The target is an SRPBCC family protein from Skermania: MVEIHVVEVTDAPVEIAFDYVANYENFPKFMYGMSALKPTTPDNTRGLGATFEGGMQLGPVHLKSTVETIEYEENKVLAVDSIKGFDVDMKFKFTPVDEHHAEVDAYVTYRLPGGIAGKALGKTIEPFVKIAVKYSTHELKKQIAEQYEQRKAG

The starting design is a 93-residue minibinder: EEEFEFEVEISPLLKKLLEKVMEGDGDEEVIEEIVDKIVEPLEEAVDEAIENDDDEKLKNVFKAADDVFFLLFIFLRIRERRKRRKKRRKKKR

Structure prediction before any mutation:
């Protein structure tokens, strides 16, 4: 099991940052290699129990998961756990910094198949996953700021 | 049957380390060397690019990291197939 934690301070109020992440359509915009998420609970695409099928391409590796929102508290936390496919969990925590800034803590946890071959692959993939999560969280910060600017203009 | 030969422009250091992965019985030690000498510096460069808000550097370093991962994964898969062939021959003894 590998746990990755990245922190960014976004240039937007907490409600803007949370709203951006809570909209499943935004994930391919900031998550490197992610394909469009397909809701498998079409009547609930936002909130506890919302379920999505998604894929991610990391170099030559294609990962596919079905994830379920297991933790959802408006403007505070959104977490998803895998229920099918690649074993991955993601959690986003939101903390107000001031009227125009919010801290976003991104947590990514994943597990590879065991054994010696899995251990060698794990040592190879972990630093690339860290880099991908850092890159993606920084892009999230830019996308959130861009949404905030658009809302201020209209 | 086609041989897997590909021409890829990679740094001389990465090329030497990947060749060691293809040859060695010390897979974990070679992988650790690649991580320490190639991937960790790339992670540090990502951190610097983020801190300096240098978008062009960030994209370039990230692409380099993605390319390194791609090549390393391909080489590890080739080596795994070679090990399985050796294992079958040893079982027939």
């Amino acid at each position: 099991m590998v746990e990755i934690h990245v922190v960014e301070v976004t240039d937007a109020p907490v409600e803007i940052a949370f709203d951006y992440v809570a909209n499943y359509e935004n994930f391919p915009k900031f998550m490197y290699g992610m394909s469009a998420l397909k809701p498998t609970t079409p009547d609930n695409t936002r909130g506890l129990g919302a379920t999505f099928e998604g894929g991610m391409q990391l170099g030559p590796v294609h990962l596919k998961s079905t994830v379920e929102t297991i933790e959802y508290e408006e403007n505070k936390v959104l977490a998803v756990d895998s229920i099918k496919g690649f074993d991955v969990d993601m959690k986003f925590k939101f903390t107000p910094v001031d009227e125009h800034h919010a801290e976003v803590d991104a947590y990514v946890t994943y597990r590879l198949p065991g054994g010696i071959a899995g251990k060698a692959l794990g040592k190879t993939i972990e630093p690339f996953v860290k880099i991908a999560v850092k890159y993606s969280t920084h892009e999230l910060k830019k996308q959130i700021a861009e949404q905030y600017e658009q809302r201020k203009a209209g | 049957e086609e041989e897997f030969e590909f021409e890829v422009e990679i740094s001389p250091l990465l090329k030497k380390l990947l060749e060691k992965v293809m040859e060695g019985d010390g897979d974990e030690e070679v992988i650790e060397e690649i991580v320490d000498k190639i991937v960790e510096p790339l992670e540090e460069a990502v951190d610097e690019a983020i801190e300096n808000d240098d978008d062009e550097k960030l994209k370039n370093v990230f692409k380099a990291a993605d390319d390194v991962f791609f090549l390393l994964f391909i080489f590890l898969r080739i080596r795994e197939r070679r090990k399985r062939r050796k294992k079958r021959r040893k079982k027939k003894r």

The binder lays its second and third helices against a largely nonpolar helical stretch of the target, including L121, T124, I125, P127, F128, I131 and Y135. Target Y32 and the segment from L58 to V61 adjoin this surface, while target K123, K134 and K142 pair with acidic binder residues. All structures and binding effects described here are inferred by computation, not observed in experiments.

The first variant is V35->I + F62->M. Binder V35, in helix 2, rests on target P127, and F62, in helix 3, sits among target Y32, I131, A132 and Y135. The pair is predicted to strengthen binding and gives the new working design. M62 keeps these partners except A132, while I35 has no stable contact. A flexible methionine may fit more comfortably than a ring, though the contacts alone do not explain the gain.

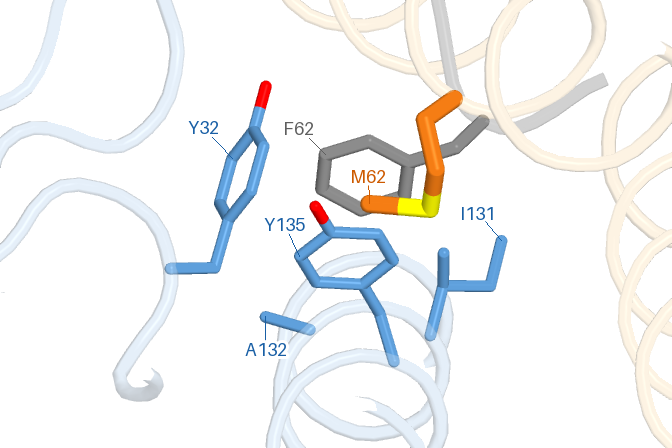
Binder F62->M beside target Y32, I131, A132 and Y135, with the old side chain gray, the new one orange and target residues blue. Here and below, any dashes link polar atoms that lie close in one sampled model; the text follows the consensus of the predictions, so the two can differ.

V46->Y + D55->E changes a valine lying on target I131 and an aspartate paired with target K142. The modelled interaction gets weaker. Y46 hydrogen-bonds to the target backbone at K134 and Y135, but binder E43 and I50 lose hold of K134. E55 keeps the salt bridge while approaching target E139. Either crowding or charge repulsion could be responsible.

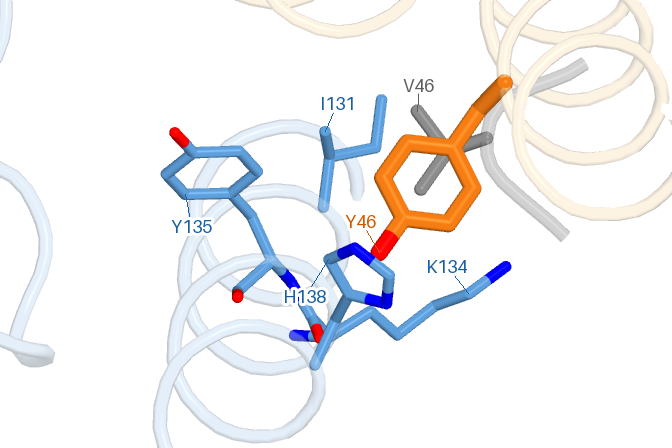
Binder V46->Y with target I131, K134, Y135 and H138.

In V39->K + V46->Y + L76->F, the original residues touch target P127 and F128 (V39), I131 (V46) and T124 (L76). This combination is predicted to weaken binding. The binder shifts, with K39 retaining P127 and F76 meeting target L121. Y46 again reaches the target backbone while the same K134 contacts disappear, making the tyrosine a plausible shared cause.

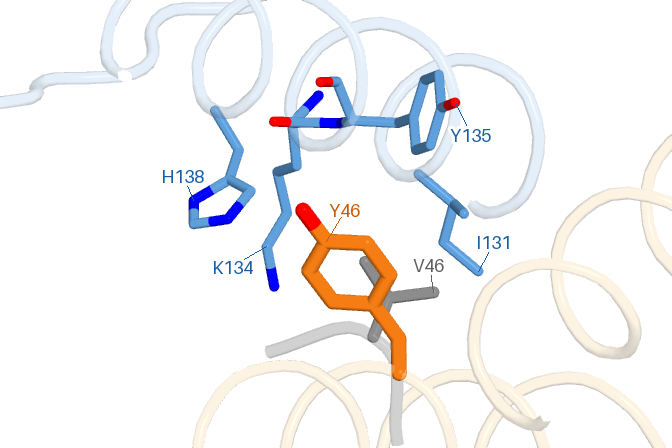
Binder V46->Y in this combination, near target I131, K134, Y135 and H138.

N60->F + E80->P alters helix 3, where N60 has no lasting partner and E80 touches target A117. Predicted binding weakens. Neither new residue engages the target steadily; proline may disturb the helix, and the phenylalanine offers no compensating contact.

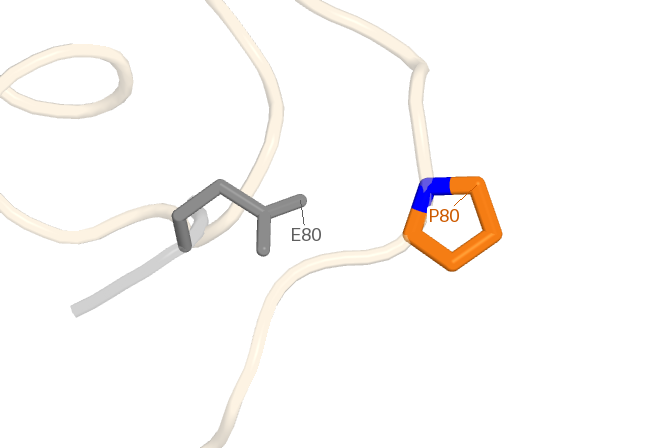
Binder E80->P, with the old binder overlaid on the new pose and no target residue near enough to draw.

E40->I + F73->I replaces a glutamate without stable target contact and a ring resting on target P60, V61 and L121. The modelled interaction is essentially unchanged, and the working design stands. I73 keeps only P60, while binder F70 picks up target G59, perhaps offsetting the loss.

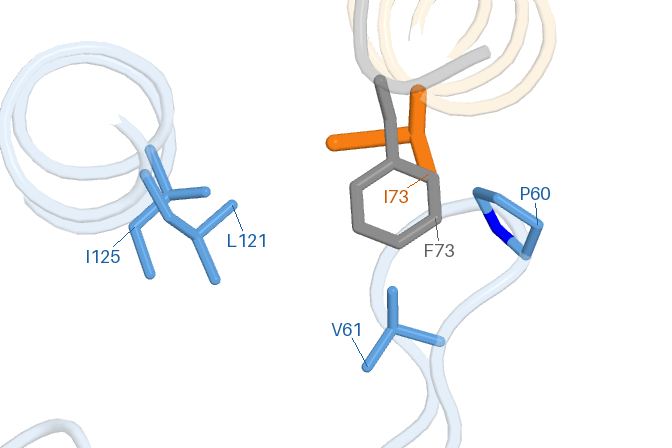
Binder F73->I with target P60, V61, L121 and I125.

Next comes F69->M + L72->H. Binder F69 spans target L58, P60, V61, T124, I125 and F128, and L72 touches T124. Predicted binding stays about level, and neither edit is kept. M69 contacts target L58, G59 and F128, while H72 hydrogen-bonds to the backbone of target K123. New polar contacts may balance the reduced packing.

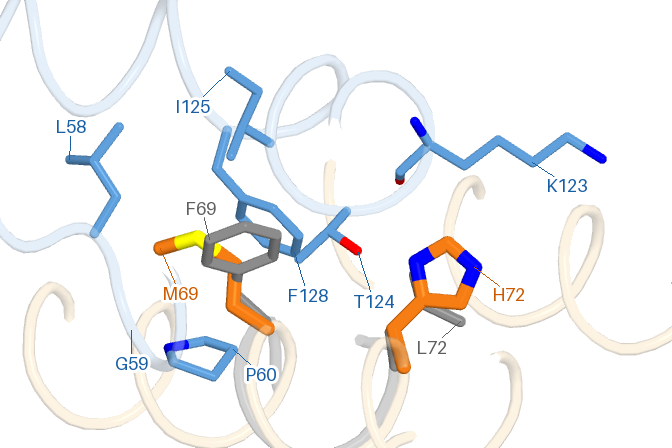
Binder F69->M + L72->H among target L58, G59, P60, K123, T124, I125 and F128.

A65->G + L72->Q edits an alanine against target F128 and I131 and the leucine on target T124. It is predicted to weaken binding. Q72 still reaches T124, but G65 only grazes F128. Glycine removes a methyl group from the interface and favors helices less, either of which could contribute.

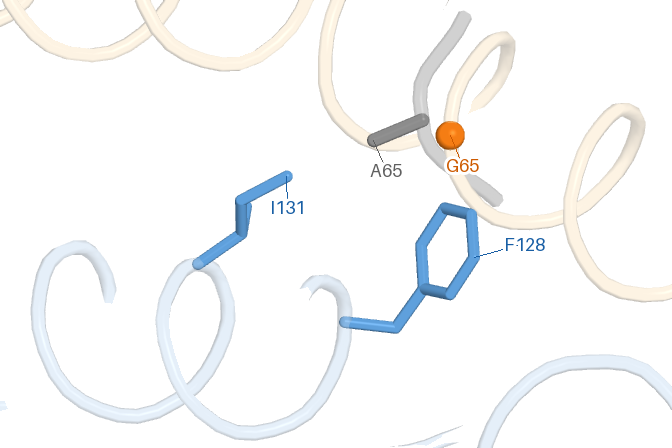
Binder A65->G opposite target F128 and I131.

In L58->M + M62->W, binder L58 starts on target Y135, and M62 on target Y32, I131 and Y135. The modelled interaction gets much weaker. Those contacts all survive, and W62 adds target L58 and A132. The large indole may be too bulky here, although its effect is not separated from that of M58.

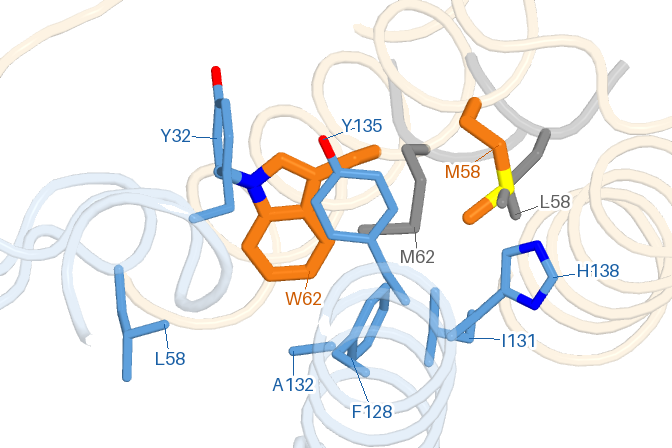
Binder L58->M + M62->W with target Y32, L58, I131, A132 and Y135.

I50->G + L58->P changes binder residues that lean on target K134 and H138, and on Y135, respectively. Binding is predicted to weaken. G50 scarcely reaches H138, though P58 still meets Y135. Lost packing and the poor helix-forming character of both replacements are likely reasons.

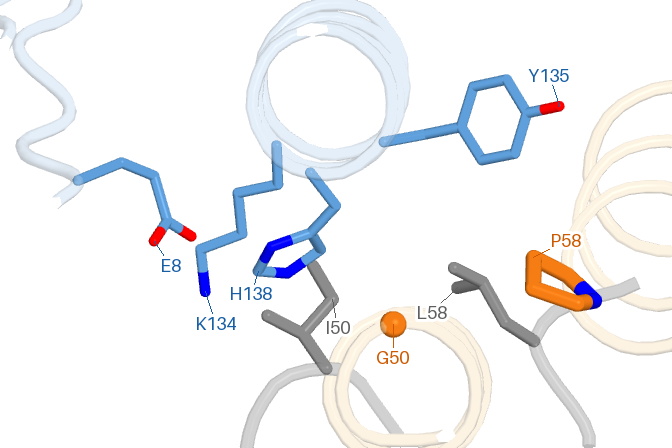
Binder I50->G + L58->P near target E8, K134, Y135 and H138.

M62->L + E80->R replaces the methionine on target Y32, I131 and Y135 and the glutamate on target A117. The computed interaction weakens. L62 loses I131, and R80 only brushes A117. With the phenylalanine and tryptophan results, this suggests that position 62 suits a flexible, unbranched chain, though each comparison includes another edit.

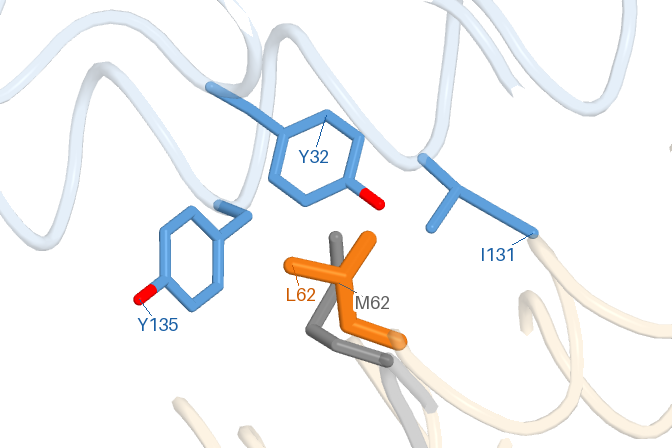
Binder M62->L beside target Y32, I131 and Y135.

V39->K + E48->Y + F69->I involves the valine on target P127 and F128, a glutamate with no steady partner, and the ring spanning target L58, P60, V61, T124, I125 and F128. The variant is predicted to strengthen binding and becomes the working design. I69 concentrates on target L58, I125 and F128, K39 keeps P127, and Y48 makes no lasting contact. Binder I35 and L42 now reach F128 too, so the smaller residue at 69 may let the helices settle more favorably.

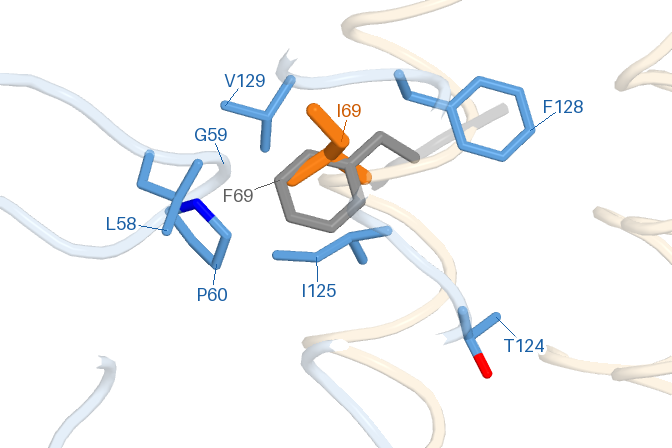
Binder F69->I among target L58, G59, P60, T124, I125, F128 and V129.

A65->F + R77->Y alters the alanine on target F128 and I131 and an arginine that skims target P60. The modelled interaction gets weaker. F65 additionally reaches target Y32 and A132, while Y77 has no stable contact. Binder I35 loses target T124 and L42 loses F128, suggesting that the ring at 65 displaces neighboring packing.

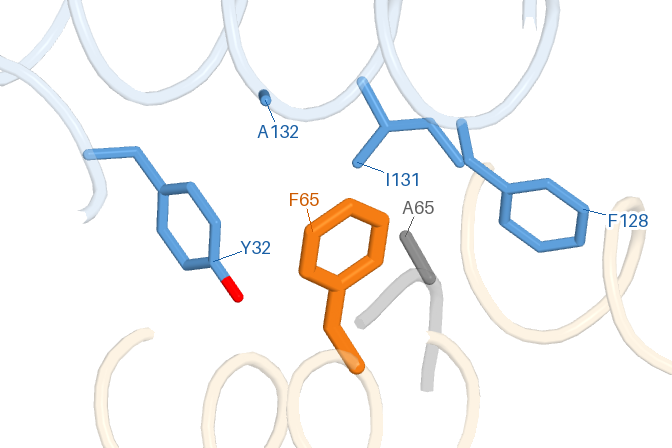
Binder A65->F with target Y32, F128, I131 and A132.

L72->I + L76->F changes leucines a turn apart in helix 3. Both touch target L121, and L72 also meets T124 and I125. The edits are predicted to strengthen binding and are carried forward. I72 lies on target T124, I125 and F128, while F76 covers A120, L121 and T124. The two appear to share this largely nonpolar surface well, as F76 did not spread so widely in its earlier combination.

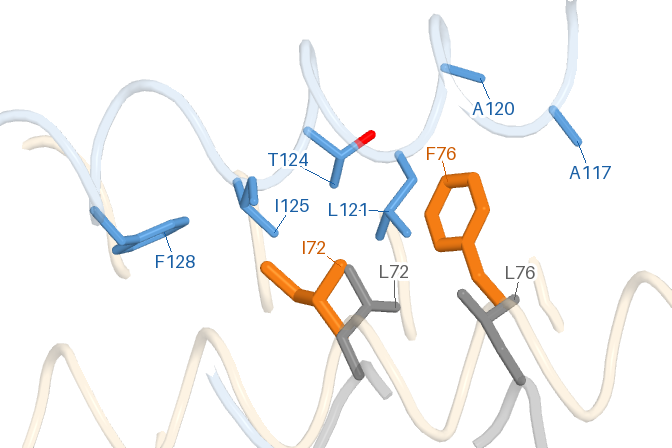
Binder L72->I + L76->F along target A117, A120, L121, T124, I125 and F128.

D53->G + F76->Q + R77->Y edits a loop aspartate hydrogen-bonded to target H138, the ring on target A120, L121 and T124, and an arginine grazing target P60 and V61. Predicted binding weakens. Q76 retains only L121, and neither G53 nor Y77 holds a contact. Both the lost hydrogen bond and the reduced nonpolar cover may matter.

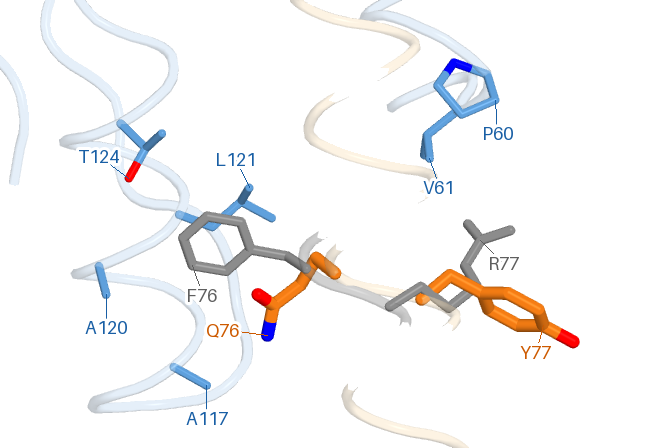
Binder F76->Q + R77->Y near target P60, V61, A120, L121 and T124.

In V68->Y + F73->I + F76->E, binder V68 starts on target F128, F73 on target L58, P60, V61 and L121, and F76 on target A120, L121 and T124. The modelled interaction becomes far weaker. Y68 stays on F128, but I73 releases L121 and E76 hardly reaches it. Since I73 was tolerated earlier, a charge beside this nonpolar patch or excess bulk at 68 seems the likelier cause.

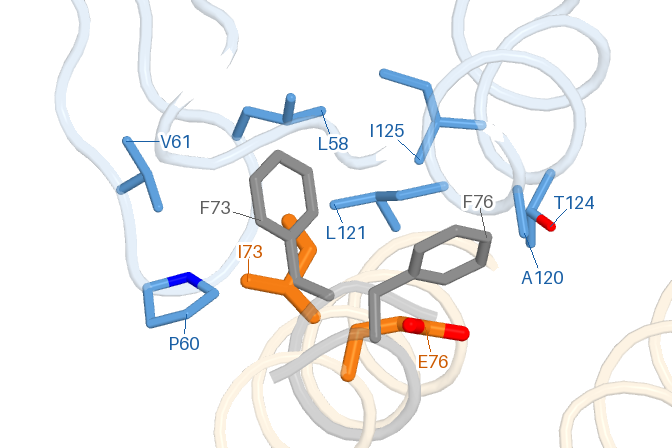
Binder F73->I + F76->E with target L58, P60, V61, A120, L121 and T124.

The best design overall carries V35->I + V39->K + E48->Y + F62->M + F69->I + L72->I + L76->F and is predicted to bind far more strongly than the start: EEEFEFEVEISPLLKKLLEKVMEGDGDEEVIEEIIDKIKEPLEEAVDYAIENDDDEKLKNVMKAADDVIFLIFIFFRIRERRKRRKKRRKKKR

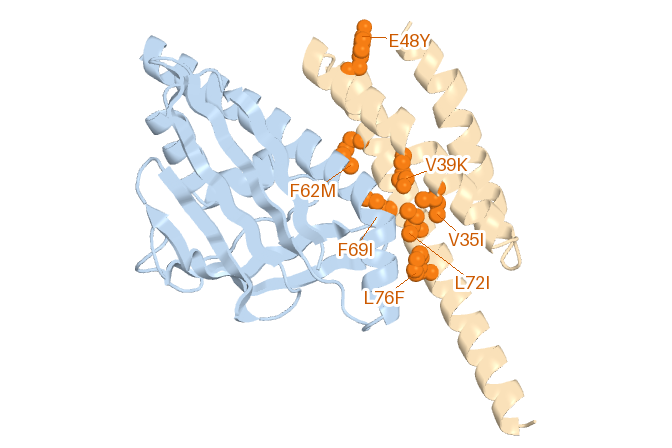
The final complex, with the target pale blue, the binder pale orange and side chains that differ from the start as orange spheres.

The predictions favor a closely fitted nonpolar face centered on target F128, which binder I35, L42, V68, I69 and I72 surround. Along helix 3, they favor flexible methionine at 62 against target Y32 and Y135, small alanine at 65 against target I131, isoleucines at 69 and 72, and phenylalanine at 76 over target A120, L121 and T124. Binder F70 and F73 cover the target loop around P60. Elsewhere, binder V46, I50 and L58 supply aliphatic packing, while D47, D53 and D55 meet target K134, H138 and K142, respectively. Because the edits come in groups, these single-position preferences remain inferences. The predictions disfavor variants with large rings at 46, 62 or 65, glycine or proline within the contacting helices, or a polar or charged side chain at 76.